Designing an antibody Fv against a YlxR domain-containing protein

Target, from Bacillota: MKEKPLRLDCVNNIRKEKDSLLRIVLTPSGTVEVDPTGKMNGRGAYLTPDTQTLEKAIKTKRLEKTLGVVIDEKVYQKIRRYLVD

Starting Fv, numbered sequentially along each chain: VH: QVQLQQSGAELVKPGASVKLSCKASGYTFTSHDMQWVKQRPGQGLEWIGEIYPGNSDTNYNQKFKGKATLTVDTSSSTAYMQLSSLTSEDSAVYYCANLKVPAAYWGQGTTLTVSS VL: DVVMTQTPLSLPVSLGDQASISCRSSQSFPPKLAAKLLHWYLQKPGQSPKLLIYKASNRASGVPDRFSGSGSGTDFTLKISRVEAEDLGVYFCSQRSIDAITFGGGTKLEIK

The predicted pose of the binder on its target:
């Protein structure tokens, strides 16, 4: 099998297979969206969809820093609903 | 020991509203979404929506926006669903559930009958 | 909107038969994430649904090993190697999708 694409989990600073990560996108219109299909247009950041990673993302603001934008609490709530742990 | 205890059966007239309750115990109520699910007789399961009791954030199936309103009372660990403008299409069993795997807990269901 | 399509809708079997139930998601998630969001429930007559298989292939507590789940991406399968009377009821798949949880339409497993 050819090597699968990797992406940086920006919260844990670990490269992991893209198909195990959740994409968060800053769209061209300036909104931040949860993009579970990976097909939305915009600049993406990836994180492992587990409780510890989400808590770390909220505390450290790693997603905001990576995307360069303040992220609405609603987005974090949406991420919580995709946790797989 | 997780339990979701739902309120008793309701018989109501068309056009009225009803408020169903779901009391949770055995876990940290504010840390898990509460789900609501509809099942009409002899039919499948239809997800209505969810509420996160820690901040009251709601997320609804578009089909139920304007029909269902989800709330919580964290002091009593109780979730509520209000159904408005009732019609015969709203006659069903309604479940509350905590669908976090690997356990996934369901209430016993509340039967709602809307009859003229 | 995401649709979970279950087939068949009705599955008449004899006791001891193998049964196979399919669930297809209209939403294409990354395969490993999709599987982690896909669960199976059994609802016996007069009861609430109960978790049977979680994350596509893991048996819930107390579920016999004649039940197995598999699949990834958009296509998932539940198999019962030898159907027993206690297995009768309606089987539902579910998946977390964009802003929703979606259930499949159900498969009624019944004795022919």

All structures and binding outcomes here were computed by a predictive model rather than measured.

Trial 1. VH asparagine 59, which grazed target Arg81, went to aspartate, and VH lysine 100, hydrogen bonded to the backbone of target Asp85, went to leucine. Predicted affinity worsened sharply, and the starting design remained the current lead. No reliable pose emerged. Leucine cannot make lysine's hydrogen bond, but either swap could have been responsible.

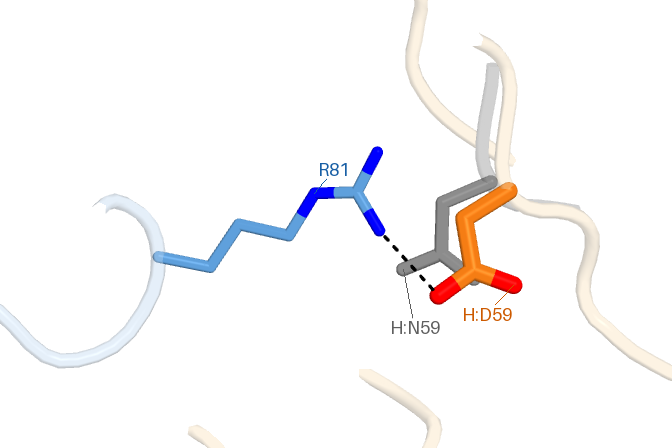
VH asparagine 59 to aspartate by target Arg81, with the old side chain gray, the new one orange and target residues blue. Here and below, any dashes link polar atoms that lie close in one sampled model; the description keeps to bonds found in a majority of the models.

Trial 2. VH tyrosine 52, lying against target Gln77 and Arg80, and VL proline 31, brushing target Asp19, both became leucine. Incorporating them greatly reduced predicted affinity, so both were dropped. VH Leu52 only skimmed target Gln77 and Arg81, VL Leu31 remained peripheral, and VH Asp33 and Asp57 lost contacts. The aromatic ring may have supported that whole patch.

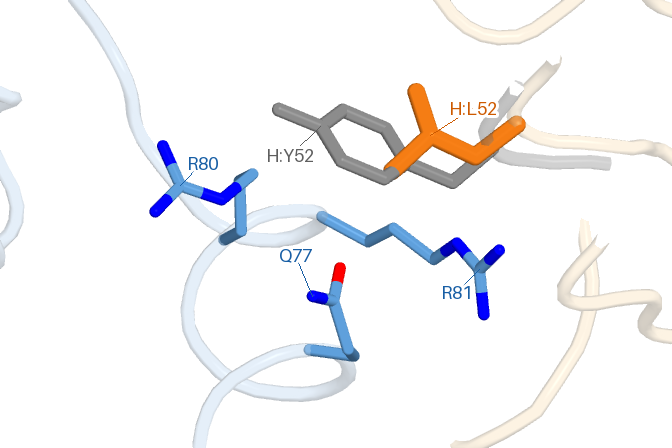
VH tyrosine 52 to leucine, with target Gln77, Arg80 and Arg81.

Trial 3. VH threonine 58 went to serine and VL leucine 33 to asparagine. Their backbones had hydrogen bonded to target Lys74 and Asp19, respectively. The model suggested far weaker binding, and neither was kept. Both bonds disappeared, and VL Asn33 just grazed target Ser20 and Pro49. Since these were backbone bonds, the swaps probably shifted the loops or the pose.

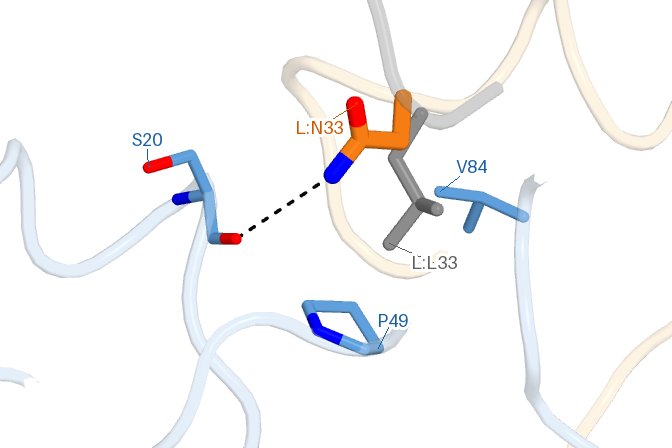
VL leucine 33 to asparagine, with the old binder overlaid on the new pose and target Ser20, Pro49 and Val84.

Trial 4. VH asparagine 55, hydrogen bonded to target Gln77, became threonine, and VH asparagine 59, near target Arg81, became glycine. With these swaps, the Fv was expected to bind less tightly, so the current lead stood. The Gln77 bond was lost, as was the one from VH Lys100 to target Asp85. Glycine may also have loosened CDR-H2.

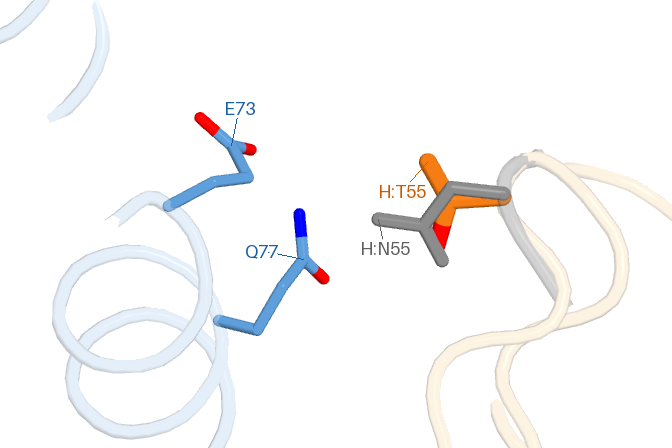
VH asparagine 55 to threonine, with target Glu73 and Gln77.

Trial 5. VL lysine 55 went to isoleucine and VL arginine 96 to asparagine. The lysine had touched target Val84 and bonded to its backbone, while the arginine had bonded to the backbone of target Arg81 and rested against Arg81 and Tyr82. Predicted affinity fell steeply, and the pair was discarded. The model found no dependable pose, perhaps because two long hydrogen bond donors went at once.

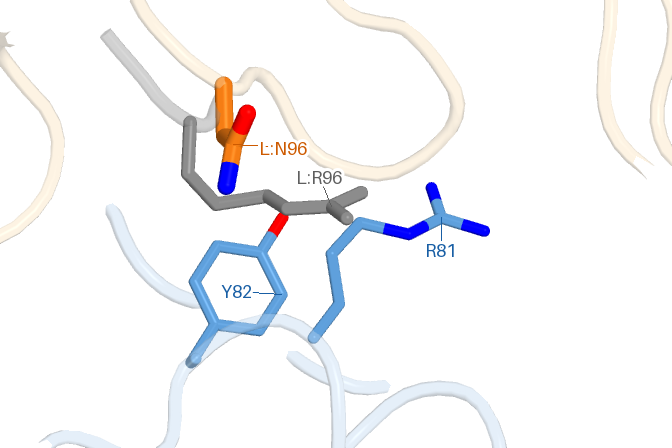
VL arginine 96 to asparagine, with target Arg81 and Tyr82.

Trial 6. VL serine 28, at the fringe of target Thr37 and Lys39, became aspartate, and VL arginine 96, against target Arg81 and Tyr82, became tryptophan. Incorporating these cut predicted affinity severely, so neither stayed. The pose was again uncertain. Two very different replacements for VL Arg96 had now accompanied large losses, suggesting that its reach and bonding mattered, though neither was tested alone.

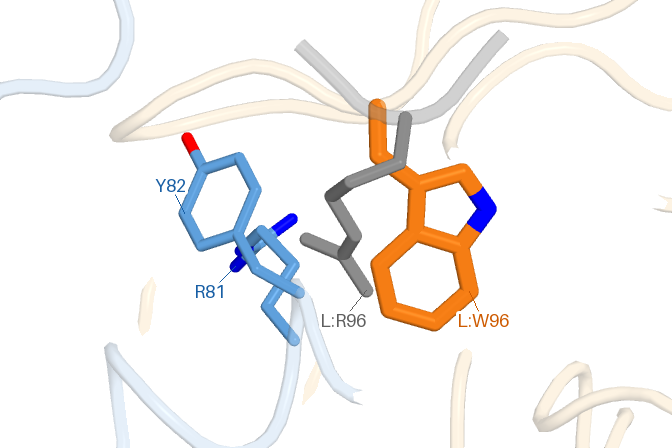
VL arginine 96 to tryptophan, with target Arg81 and Tyr82.

Trial 7. VL proline 30, resting on target Asp19, went to asparagine. This probably left the Fv binding more tightly, and it became the current lead. VL Asn30 kept the Asp19 contact, hydrogen bonded to the backbone of target Lys18, and made a backbone-to-backbone bond with target Pro36, which VL Leu33 now also touched. Proline has neither a backbone NH nor a polar side chain, so asparagine likely gave CDR-L1 new ways to hold these target loops.

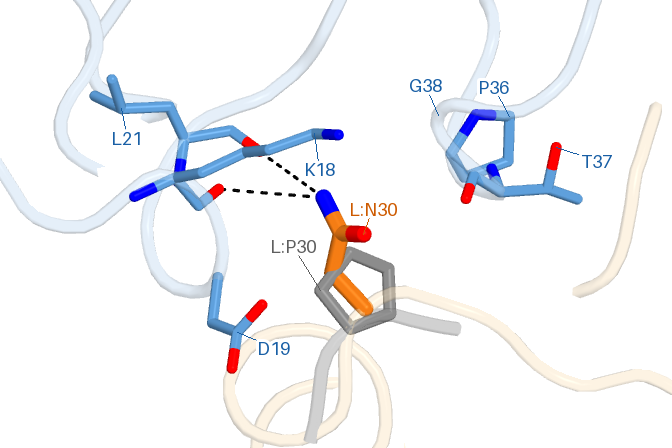
VL proline 30 to asparagine, with target Lys18, Asp19, Leu21 and Pro36 among the residues drawn.

Trial 8. VL asparagine 30, with those new bonds, became glycine. VL lysine 32, which salt bridged to target Glu17, touched Asp19 and sat near Lys4, became glutamate. With both, the Fv was expected to bind less tightly, and they were set aside. VL Gly30 kept only the backbone bond to target Pro36, while VL Glu32 put a negative charge beside target Glu17. Lost bonding and repulsion could each have contributed.

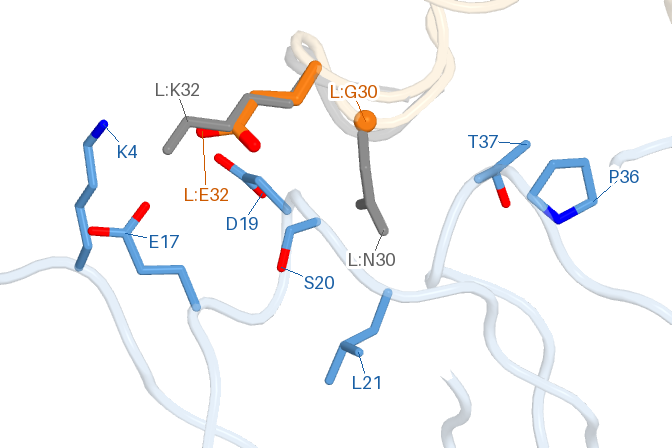
VL lysine 32 to glutamate and asparagine 30 to glycine, with nearby target residues including Glu17, Asp19 and Pro36.

Trial 9. VL phenylalanine 29, against target Pro36, Thr37 and Tyr82, went to leucine. VL leucine 33, touching target Pro36 and backbone bonded to Asp19, went to methionine. Predicted affinity held about level, so the current lead was unchanged. VL Leu29 retained only Pro36, while VL Met33 traded its old contacts for target Leu22 and Tyr82. The hydrophobic packing seemed to rearrange at little net cost.

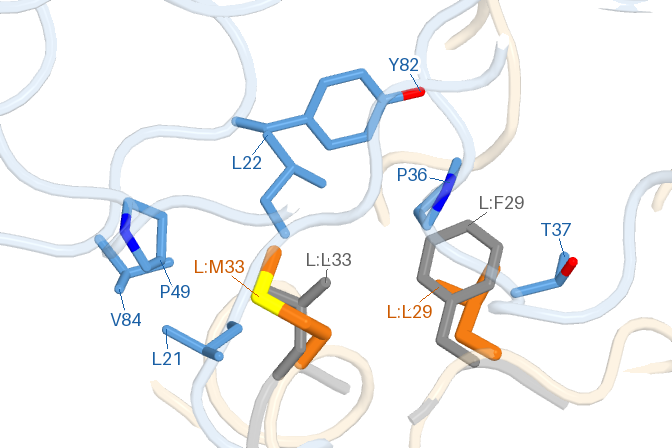
VL leucine 33 to methionine and phenylalanine 29 to leucine, with target residues including Leu22, Pro36 and Tyr82.

Trial 10. VH aspartate 57 became glycine and VL serine 97 became aspartate. The former had salt bridged to target Lys74 and Arg81 and touched Gln77, and the latter's backbone had bonded to target Tyr82. Incorporating the pair greatly lowered predicted affinity, and it was dropped. Both new residues made only glancing contact, and VH Thr58 lost its bond to target Lys74. Removing a carboxylate from this basic helix was a plausible cause, though not isolated.

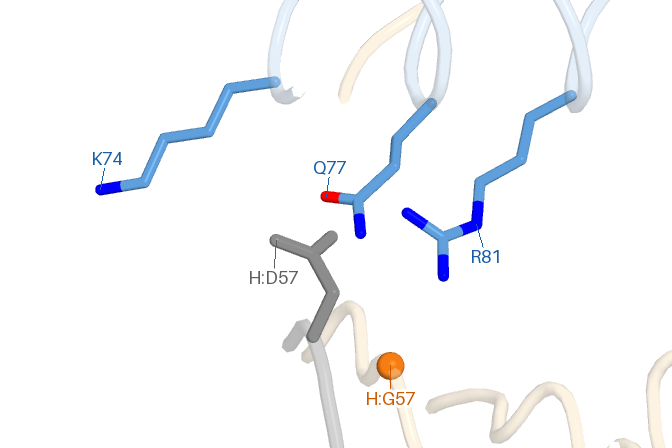
VH aspartate 57 to glycine, with target Lys74, Gln77 and Arg81.

Trial 11. VL leucine 37, packed against target Tyr82 and Val84, went to isoleucine. The prediction was for much weaker binding, so leucine stayed. VL Ile37 kept Tyr82 but lost Val84, and a salt bridge from VH Asp33 to target Arg80 also vanished. Isoleucine is the same size but branches closer to the backbone, so this spot probably demanded a particular shape as well as hydrophobicity.

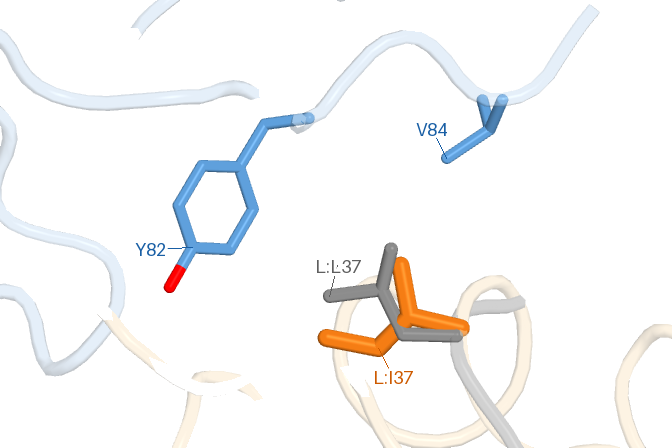
VL leucine 37 to isoleucine, with target Tyr82 and Val84.

Trial 12. VL phenylalanine 29, on target Pro36, Thr37 and Tyr82, again became leucine. VL isoleucine 98, touching target Pro36 and backbone bonded to Tyr82, became asparagine. With these, the Fv was expected to bind more tightly, and both entered the current lead. VL Leu29 touched only Pro36, and VL Asn98 kept only its backbone bond. VL Asp99 gained packing on target Lys78 and took over a backbone bond to Tyr82 from VL Ser97. CDR-L3 may have settled better, but the credit could not be divided.

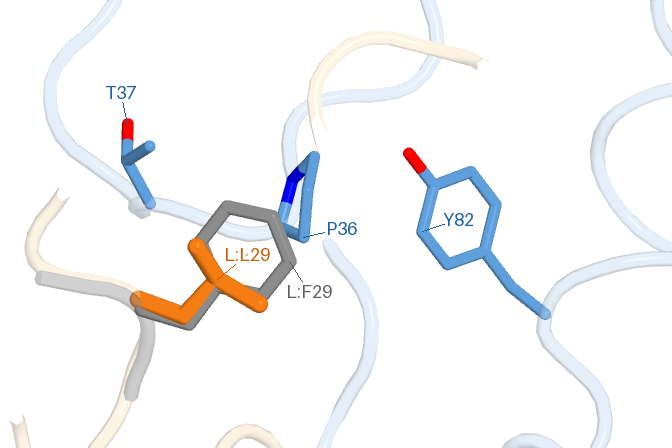
VL phenylalanine 29 to leucine, with target Pro36, Thr37 and Tyr82.

Trial 13. VH asparagine 55, by now only brushing target Gln77, went to alanine. Predicted affinity was essentially maintained, and the swap was not adopted. Alanine made similarly faint contact, so the amide apparently added little here. That hinted at VH Gly59 in trial 4, although the background differed.

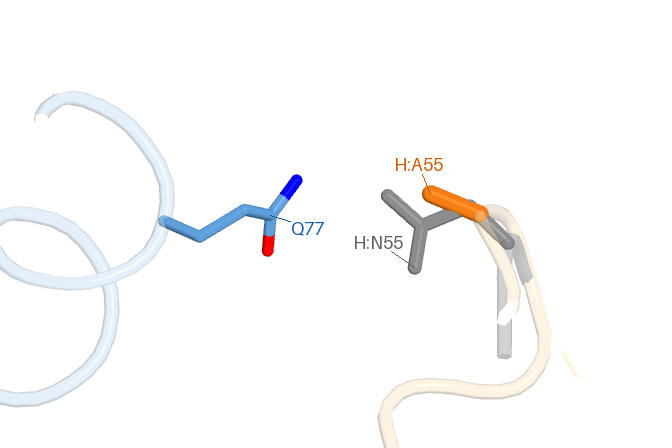
VH asparagine 55 to alanine, with target Gln77.

Trial 14. VL lysine 32, salt bridged to target Glu17 and touching Asp19, became tyrosine. VL leucine 38, which had no stable target contact, became phenylalanine. Incorporating both boosted predicted affinity, making this the current lead. VL Tyr32 lay against target Ser20 and Val84, and VL Phe38 stayed out of contact. Ring packing may have outweighed the salt bridge, though the phenylalanine could have helped from within the Fv.

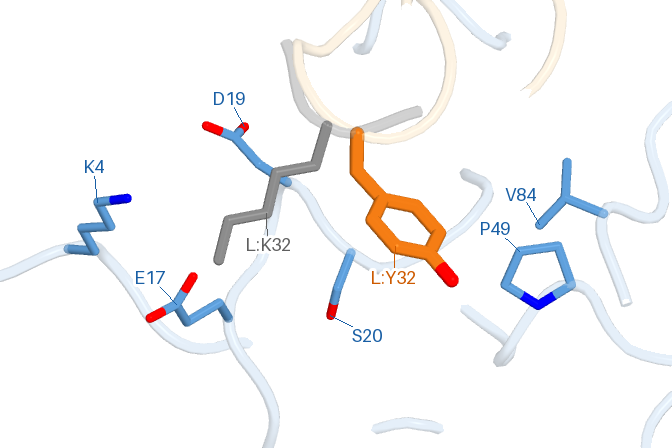
VL lysine 32 to tyrosine, with target residues including Glu17, Ser20 and Val84.

Trial 15. VH threonine 58, backbone bonded to target Lys74, went to tyrosine, and VL serine 28, skimming target Thr37 and Lys39, went to glutamine. These probably left binding about as tight and were not carried forward. The contacts were unchanged. The backbone bond evidently did not require threonine, so its loss in trial 3 may have come from the accompanying VL swap.

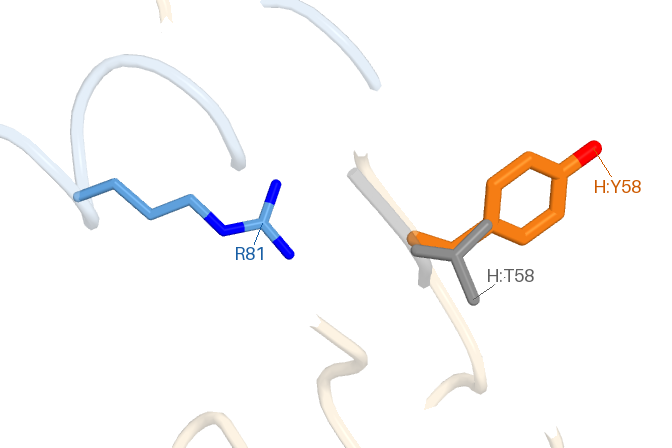
VH threonine 58 to tyrosine, with target Arg81.

Trial 16. VL aspartate 99, salt bridged to target Lys78 and hydrogen bonded to Tyr82, became tyrosine. With this swap, the Fv was expected to bind about as tightly, so aspartate stayed. VL Tyr99 bonded to target Glu33 and the Val34 backbone, packed against Val34, Lys78 and Tyr82, and kept its backbone bond to Tyr82. The broader contact seemingly just offset the lost charge pair.

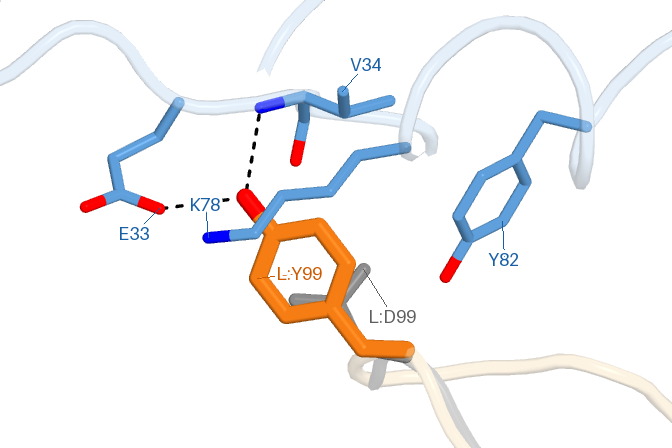
VL aspartate 99 to tyrosine, with target Glu33, Val34, Lys78 and Tyr82.

Trial 17. VL glutamine 27, lying against target Thr37, went to aspartate. Predicted affinity hardly moved, and the current lead was retained. The shorter side chain only grazed Thr37, while VL Ser28 gained a hydrogen bond to target Lys39, perhaps an even trade.

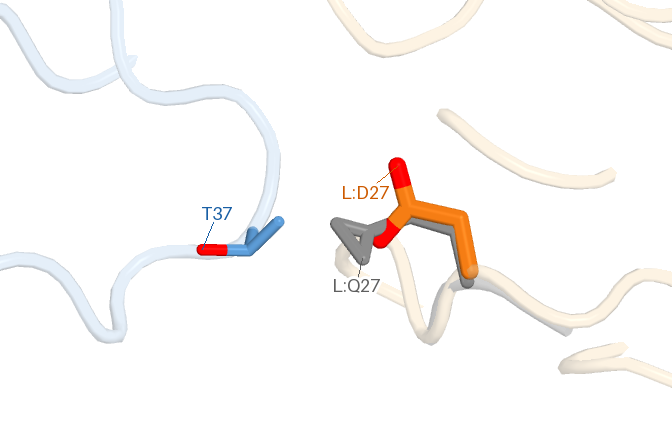
VL glutamine 27 to aspartate, with target Thr37.

The best design overall came from trial 14, with a confidently modelled interface and far better predicted binding than the start. It carried five VL swaps: phenylalanine 29 to leucine, proline 30 to asparagine, lysine 32 to tyrosine, leucine 38 to phenylalanine and isoleucine 98 to asparagine.

Final sequences: VH: QVQLQQSGAELVKPGASVKLSCKASGYTFTSHDMQWVKQRPGQGLEWIGEIYPGNSDTNYNQKFKGKATLTVDTSSSTAYMQLSSLTSEDSAVYYCANLKVPAAYWGQGTTLTVSS VL: DVVMTQTPLSLPVSLGDQASISCRSSQSLNPYLAAKLFHWYLQKPGQSPKLLIYKASNRASGVPDRFSGSGSGTDFTLKISRVEAEDLGVYFCSQRSNDAITFGGGTKLEIK

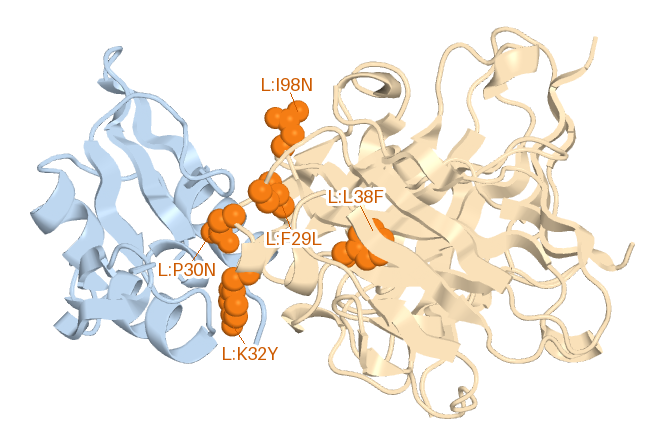
The final complex, with the target pale blue, the Fv pale orange and the changed side chains as orange spheres.

For this target, the predictions favored acidic side chains at VH 33, 50 and 57, facing the helix bearing target Lys74, Arg80 and Arg81, with VH Tyr52 lying on Arg80. They favored VL Arg96 and Lys55 as long donors to the target backbone at Arg81 and Val84, and VL Leu37 against target Tyr82 and Val84. Along the target's Asp19 and Pro36 loops, they favored hydrogen bonding from VL Asn30 and hydrophobic residues at VL 29 and 33. VL Tyr32 and Asn98 were also favored, each as part of a pair. VH 55 and VL 27 and 99 tolerated the single swaps tried.

The clearest thing to avoid was isoleucine at VL 37. On evidence from paired swaps, the predictions also disfavored replacing VL Arg96 or VH Asn59, shrinking VH Tyr52 or Asp57, making VL 33 polar, and placing an acid at VL 32 beside target Glu17.